Tuning a nanobody against an ArnR1-like winged helix-turn-helix protein

The target, an ArnR1-like winged helix-turn-helix domain-containing protein from Nitrosopumilales (possibly one domain of it): MKFVGSFMAKAQYRSKMAQMHEILAIISYEGQYGTNVSNIAHKANLSHHTVIESCKQLVESGLVEQHVDKRNRIFQMTDKGRMFFKEMDRFQNLVCSLNLKY

The starting nanobody: QVQLVESGGGLVQAGGSLRLSCTASGYIAGIVIMAWYRQAPGKERELVAAINAVGSTEYADSVKGRFTISRDNTKNTVSLQMDSLKPEDTAVYYCNAIRKFLYRGTIENFWGQGTQVTVSS

Backbone model:
């Protein structure tokens, strides 16, 4: 049996940690340009409400900062956020590889 | 969004060794599996070796004991050490990476352009 083949099977973990991982991955990838709620919601397949609440939490925690650029609210990763995301991505990849359910 | 660049291919005599390397760049979040596939002329692409984020490995029966896959997550690099090479190992070797985000369960495959390995008698 090839674990690569079984890895392609449907497996979702609807956890707050997994959701945050996806949101932070999007923000991290946008780099110096930052991103907005609409782009995050689209790429993560989440409601605007969910993204707004998550971004508020991330800003309050110091992981993300917000700026107003013209009429757009832009979110960018802080240095603390980049450090946190490295560990989160590593952990989520381990969880996926171990097929842990929680 | 993910670029995979292979290196280390070439021509070698039977019994010899080669080490392939592949580095991932770009949007690399969520890459859980990295692997090597190969394709010889007139044949289908086949899995050679795979490694996941915890270091668990899988090998094709034809390469067990001769090939070793390893992964450096710090450098986003996967390597394939190929020892005791045989003419039947001649193929284009492709790096593969698989991304999976747990919340959505989405799976994406990325492929390198391949590197030629030729083993002469």
């Amino acid at each position: 049996m090839k674990f690569v083949g079984s890895f392609m099977a449907k497996a979702q973990y609807r956890s707050k940690m997994a959701q945050m991982h996806e949101i932070l991955a999007i923000i991290s990838y946008e780099g110096q340009y930052g991103t907005n709620v609409s782009n995050i919601a689209h790429k993560a397949n989440l409601s605007h409400h969910t993204v707004i609440e998550s971004c508020k939490q991330l800003v309050e925690s110091g992981l993300v900062e917000q700026h107003v650029d013209k009429r757009n609210r832009i979110f960018q990763m802080t240095d603390k956020g980049r450090m946190f995301f490295k560990e989160m991505d590593r952990f989520q990849n381990l969880v996926c590889s171990l097929n842990l359910k929680y | 969004q993910v670029q995979l660049v292979e290196s280390g291919g070439g021509l070698v005599q039977a019994g010899g060794s080669l080490r392939l390397s592949c580095t991932a760049s770009g949007y690399i979040a969520g890459i859980v599996i990295m692997a090597w596939y190969r394709q010889a002329p007139g044949k289908e692409r086949e899995l050679v070796a795979a490694i996941n984020a915890v270091g668990s490995t899988e090998y094709a029966d034809s390469v067990k004991g001769r090939f070793t896959i390893s992964r450096d997550n710090t450098k986003n690099t996967v390597s394939l050490q190929m020892d005791s090479l045989k003419p039947e190992d001649t193929a284009v070797y492709y790096c593969n990476a698989i991304r999976k985000f747990l919340y959505r369960g989405t799976i994406e495959n990325f492929w390198g352009q391949g590197t030629q390995v030729t083993v002469s008698s």

The site combines the target's N-terminal loop, around F3 to Y13, with helical surfaces around A18 to Y29, K43 and A44, and F85 to L98. All three of the nanobody's binding loops (CDRs) reach it. Numbering runs sequentially along each chain, with no antibody scheme.

Every structure and outcome here is computed, and none is measured. Each mutant is made from and compared with the parent, the best design so far.

1. Is A to P at position 29 likely to strengthen binding? Result: no, it probably weakens it. In CDR1, proline rests on target F85 just as alanine does, but nearby binder Y27 leaves target A25 and Y29 and hydrogen bonds to target D89. Proline's rigid backbone may be steering the loop into a poorer fit.

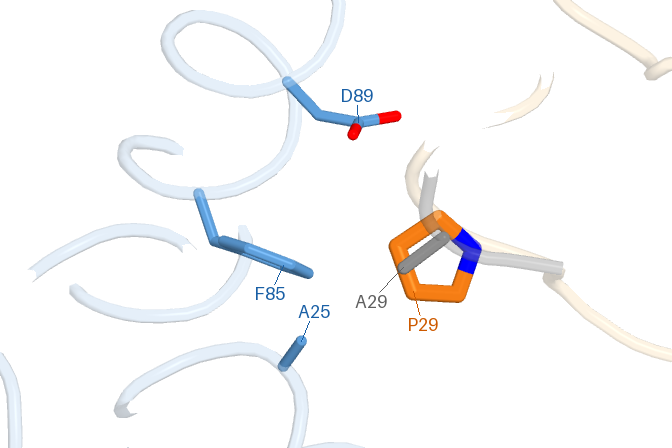
A to P at position 29 near target A25, F85 and D89, with the old side chain gray, the new one orange and target residues blue. Throughout, dashed lines are the polar contacts of just the one model drawn; only those that persist from model to model count as bonds in the text.

2. Suppose V to F at position 54 and R to W at position 104 were present. Would the model predict a poorer binder? Result: yes, a far poorer one, with no reliable placement on the target. In the parent, V54 in CDR2 nestles against target L94, S97 and L98, while R104 in CDR3 forms a salt bridge with target E22. Crowding at the first spot or lost charge at the second could be responsible.

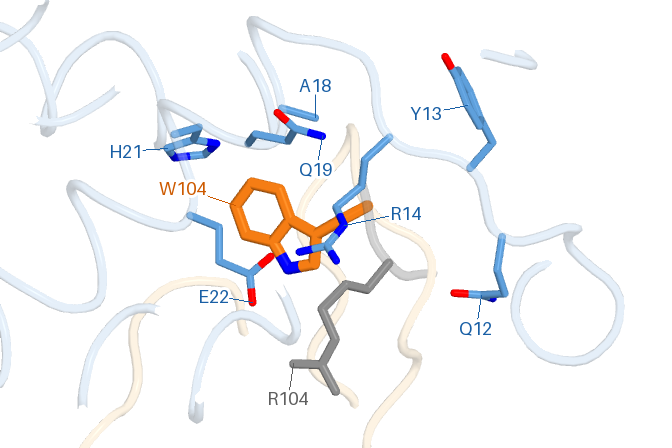
R to W at position 104, with target residues including Y13, A18, Q19 and E22.

3. Could V to T at position 32 cost the binder some of its predicted grip? Result: no, the modelled grip stays about the same. This CDR1 valine touches target F7, N93, C96 and S97, and threonine keeps N93 and C96. Their similar size and branching probably explain the tolerance. The parent keeps valine.

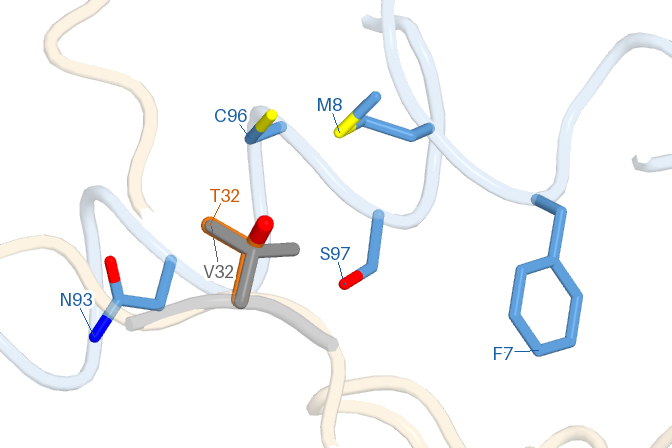
V to T at position 32, with target F7, N93, C96 and S97.

4. If V to W at position 32 and K to L at position 100 were adopted, would they be worth keeping? Result: no, predicted binding declines sharply and the model cannot settle on a complex. Both V32 and CDR3's K100 lie against target F7 and C96 in the parent. Tryptophan may be too large for that space, though the loss of lysine could matter too.

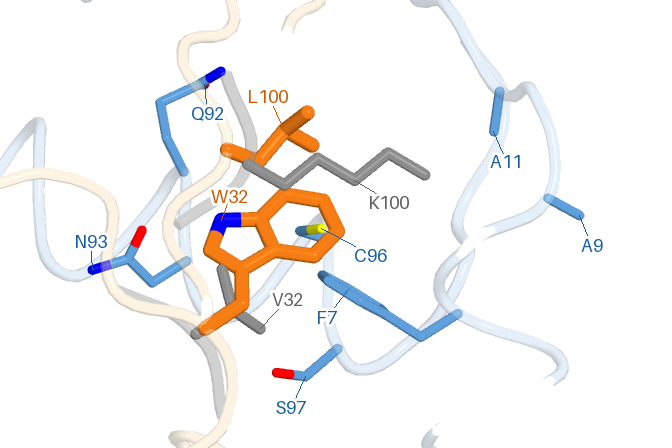
V to W at position 32 and K to L at position 100, laid onto the parent's pose near target F7, N93 and C96.

5. What verdict would you give R to A at position 104? Result: unfavourable; predicted binding drops steeply, leaving no dependable pose. Besides pairing with target E22, the arginine hydrogen bonds to the backbone of target K43 and lies against A44 and N45. Alanine has neither the reach nor the charge for this, which suggests that arginine is an anchor.

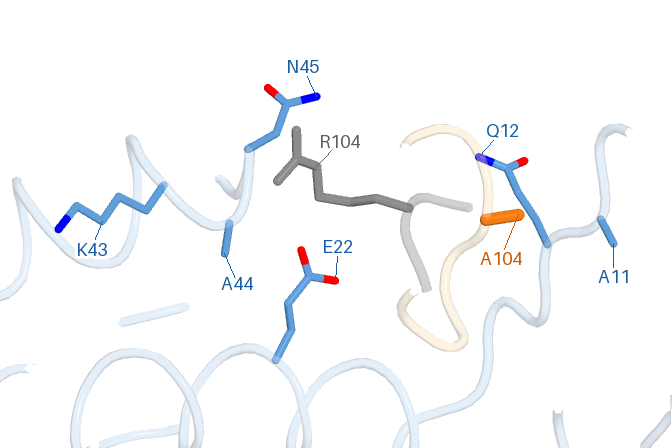
R to A at position 104, laid onto the parent's pose near target E22, K43, A44 and N45.

6. If R to I at position 104 were the only difference from the parent, would predicted binding remain the same? Result: no, it would decrease greatly. Again the binder's placement is uncertain. Isoleucine offers more hydrophobic surface than alanine, but its side chain cannot pair with target E22 or donate a hydrogen bond to K43. Greasy bulk seems a poor replacement.

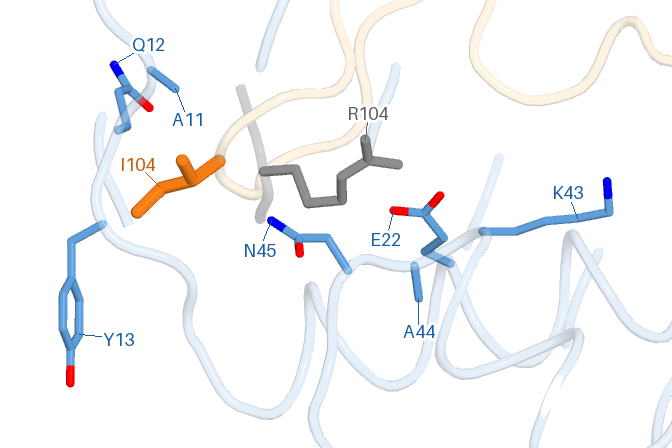
R to I at position 104, with target E22, K43, A44 and N45.

7. Is G to Q at position 30 likely to strengthen binding? Result: no, it probably weakens it a great deal, and no convincing complex emerges. This CDR1 glycine hydrogen bonds to target D89 through its backbone. Such a close approach may leave too little room for glutamine's long side chain.

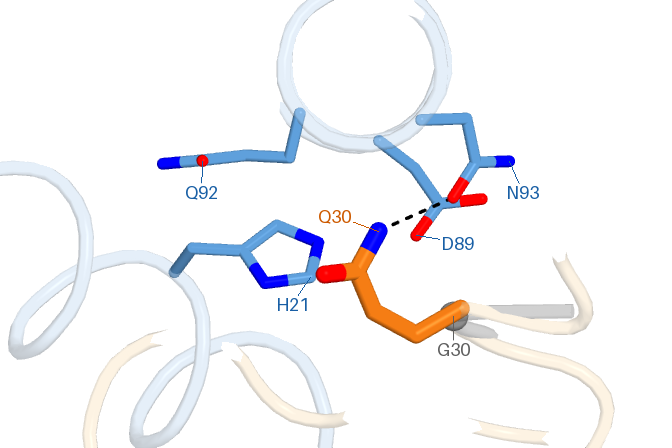
G to Q at position 30, with target H21, D89, Q92 and N93.

8. Suppose F to Y at position 101 were present. Would the binder be expected to get poorer? Result: yes, much poorer. The CDR3 phenylalanine lies across target H21, E22 and A25, whereas tyrosine only grazes E22. Its neighbours shift too, with binder K100 losing target C96 and binder L102 trading target V95 for Q92. The extra hydroxyl apparently does not fit where the plain ring sits.

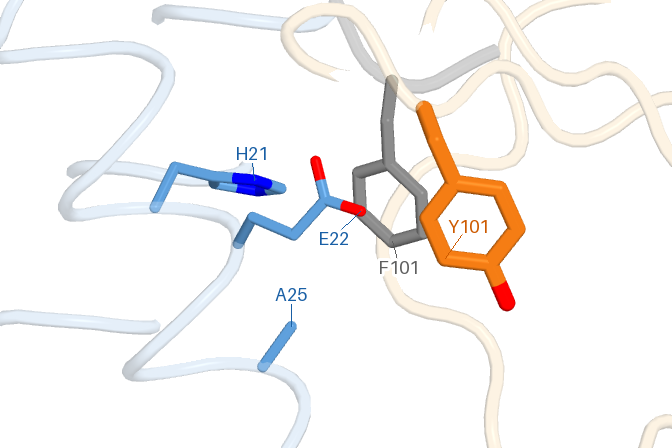
F to Y at position 101, with target H21, E22 and A25.

9. Could G to A at position 30 and E to T at position 58 cost the binder some of its predicted grip? Result: no, the modelled grip tightens, and this mutant becomes the parent. Alanine keeps the backbone hydrogen bond to target D89. In CDR2, glutamate touches target K2 and F3 and bonds to F3's backbone, while threonine merely brushes target Y102. The pose shifts, with binder V32 and I33 leaving target F7. These contacts do not explain the gain, and neither substitution can be credited alone.

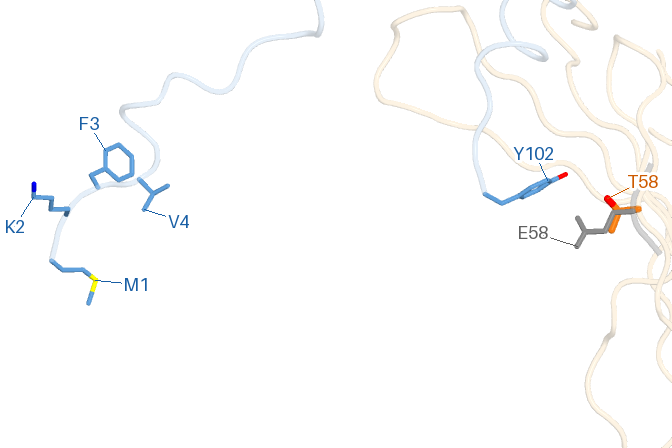
E to T at position 58, with target K2, F3, V4 and Y102.

10. If I to F at position 28 were adopted, would it be worth keeping? Result: no, predicted binding declines. Neither residue makes lasting contact with the target from this CDR1 position, so the contacts offer no explanation. An indirect effect on loop shape is possible.

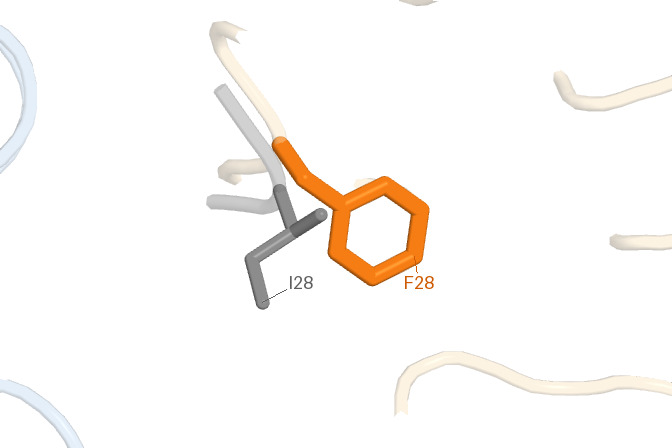
I to F at position 28, with no target residue close enough to draw.

11. What verdict would you give A to M at position 30? Result: unfavourable; predicted binding falls a long way, and the model finds no trustworthy pose. The parent's alanine holds its backbone close to target D89. With polar glutamine and nonpolar methionine both faring badly here, size looks like the common problem.

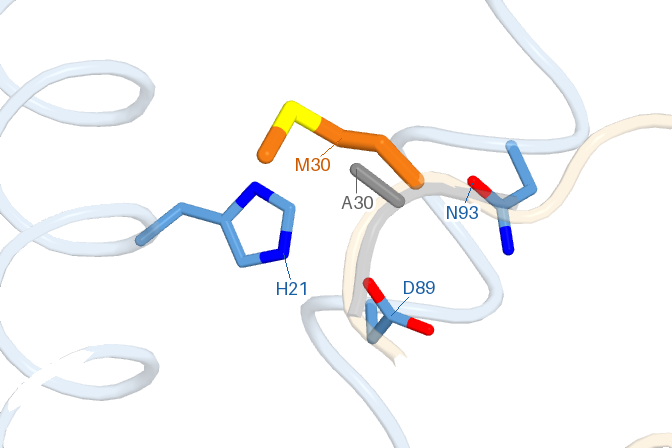
A to M at position 30, with target H21, D89 and N93.

12. If I to L at position 28 were the only difference from the parent, would predicted binding remain the same? Result: no, it would decrease. Leucine also stays clear of the target, though binder K100 loses touch with target C96. Isoleucine's branching near the backbone, which leucine and phenylalanine both lack, may help shape CDR1.

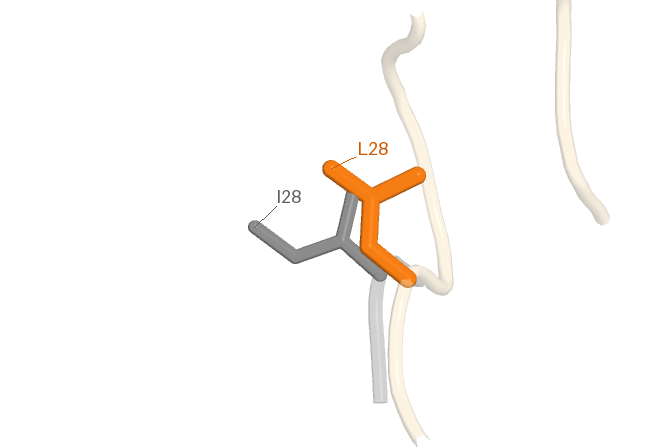
I to L at position 28, with no target residue close enough to draw.

13. Is Y to H at position 103 likely to strengthen binding? Result: yes, likely, and this mutant becomes the parent. The CDR3 tyrosine rests on target R14 and A18. Histidine sits against target A18, Q19, E22 and L46 and hydrogen bonds to E22, while binder R104 gains contact with target A44. The smaller ring may fit better, or the new bond may help.

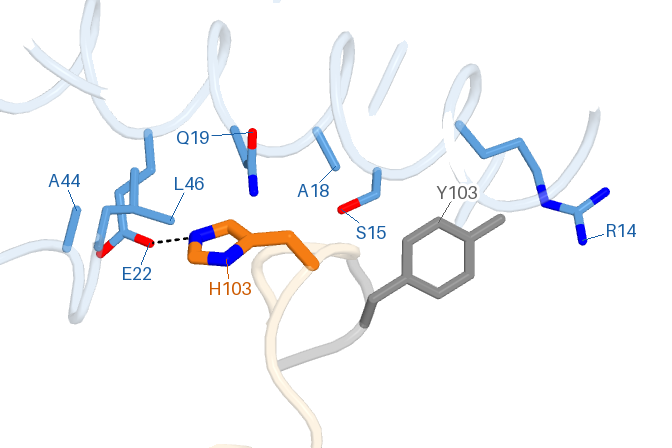
Y to H at position 103, with target R14, A18, Q19, E22 and L46.

14. Suppose A to V at position 29 and F to S at position 101 were present. Would the model predict a poorer binder? Result: yes, far poorer, with no settled pose. Binder A29 only skims target A25, F85 and D89, while F101 covers target H21, E22 and A25. Losing that ring is a plausible cause, given the tyrosine mutant, but valine may contribute.

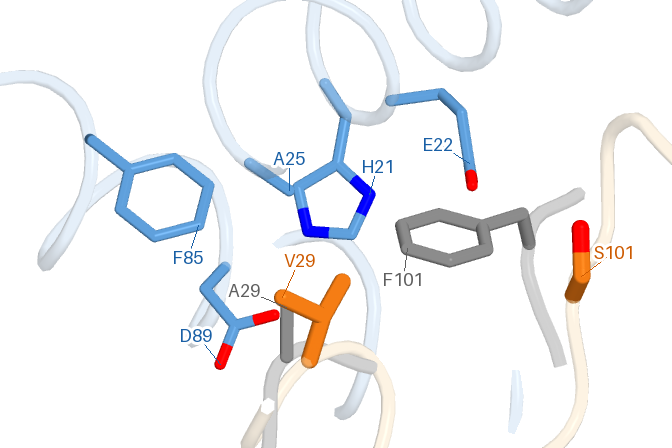
A to V at position 29 and F to S at position 101, with target H21, E22, A25, F85 and D89.

15. Could H to A at position 103 cost the binder some of its predicted grip? Result: no, the modelled grip tightens, making this the new parent. Alanine gives up the bond to target E22, keeps A18 and Q19, and gains a backbone hydrogen bond to target Q12. The pose shifts, bringing binder I33 back onto target F3 and F7. From tyrosine to histidine to alanine, each smaller side chain fares better, suggesting that room to settle matters more than histidine's bond.

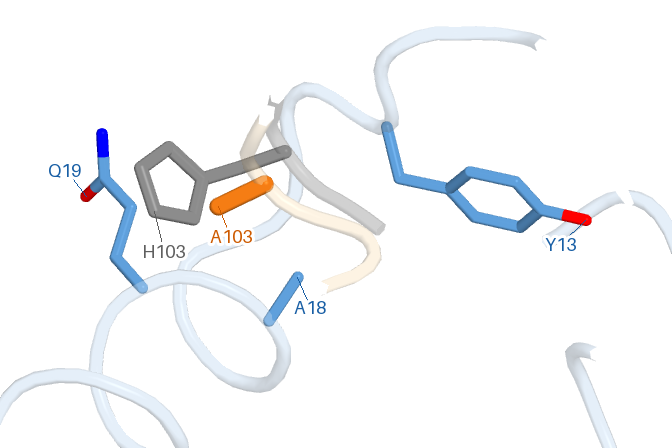
H to A at position 103, with the old binder laid onto the new pose near target Y13, A18 and Q19.

16. If R to Y at position 104 were adopted, would it be worth keeping? Result: no, predicted binding declines heavily. The salt bridge to target E22 and the hydrogen bonds to the backbone of K43 and A44 vanish, leaving tyrosine against target N45. Every replacement tried here lacks a positive charge, which probably accounts for much of the loss.

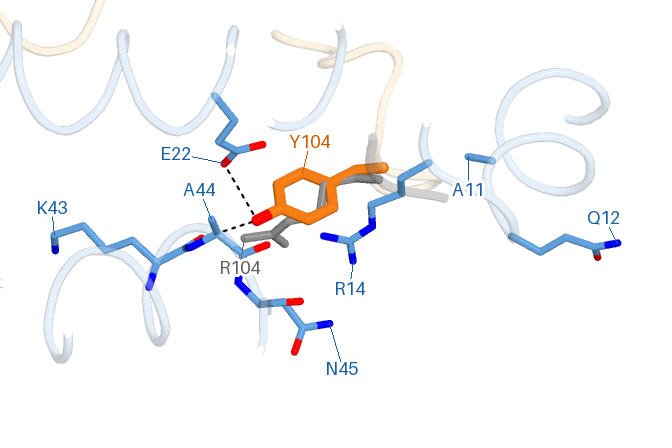
R to Y at position 104, with target E22, K43, A44 and N45.

17. What verdict would you give Y to D at position 27? Result: unfavourable; predicted binding goes far down. The CDR1 tyrosine lies against target A25 and Y29, and aspartate keeps only Y29. Binder R104 also loses its bond to the backbone of target A44. A short, charged side chain seems ill suited to this largely nonpolar patch.

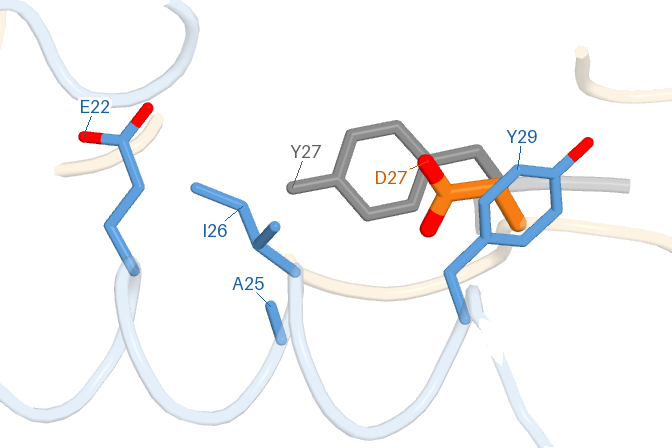
Y to D at position 27, with target E22, A25, I26 and Y29.

The best design is mutant 15, which carries G to A at position 30, E to T at position 58 and Y to A at position 103. It is predicted to bind far better than the start, with a confidently modelled interface.

Its sequence: QVQLVESGGGLVQAGGSLRLSCTASGYIAAIVIMAWYRQAPGKERELVAAINAVGSTTYADSVKGRFTISRDNTKNTVSLQMDSLKPEDTAVYYCNAIRKFLARGTIENFWGQGTQVTVSS

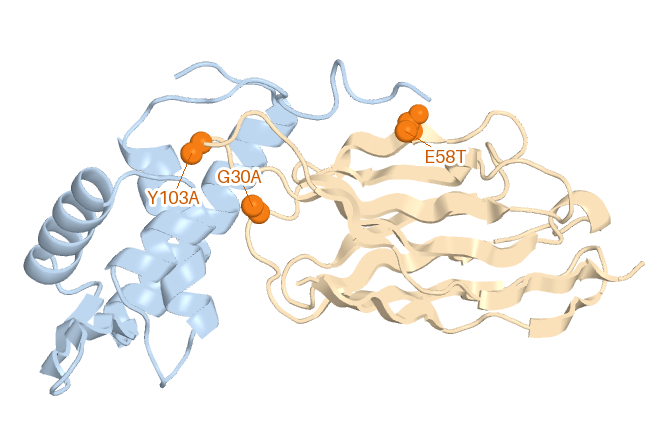
The final complex, with the target pale blue, the binder pale orange and side chains that differ from the start as orange spheres.

So what does this target want? The predictions favor a CDR3 with arginine at position 104, pairing with target E22 and bonding to the backbone of K43 and A44. They also favor phenylalanine at 101, across target H21, E22 and A25, and a small residue at 103, against target A18 and Q19. Between those two, binder L102, never varied, pairs its backbone with that of target Y13.

In CDR1, they favor tyrosine at 27 against target A25 and Y29, isoleucine at 28, alanine over proline at 29, and glycine or alanine at 30 beside target D89. Valine and threonine both suit 32. In CDR2, T58 ends up against target F7 and V54 against target L94, S97 and L98, though neither position was varied alone.

The predictions argue against an uncharged residue at 104, a long side chain at 30, an added hydroxyl at 101 and aspartate at 27. Bulky aromatics at 32 and 54 are suspect too, but were tried only alongside other substitutions.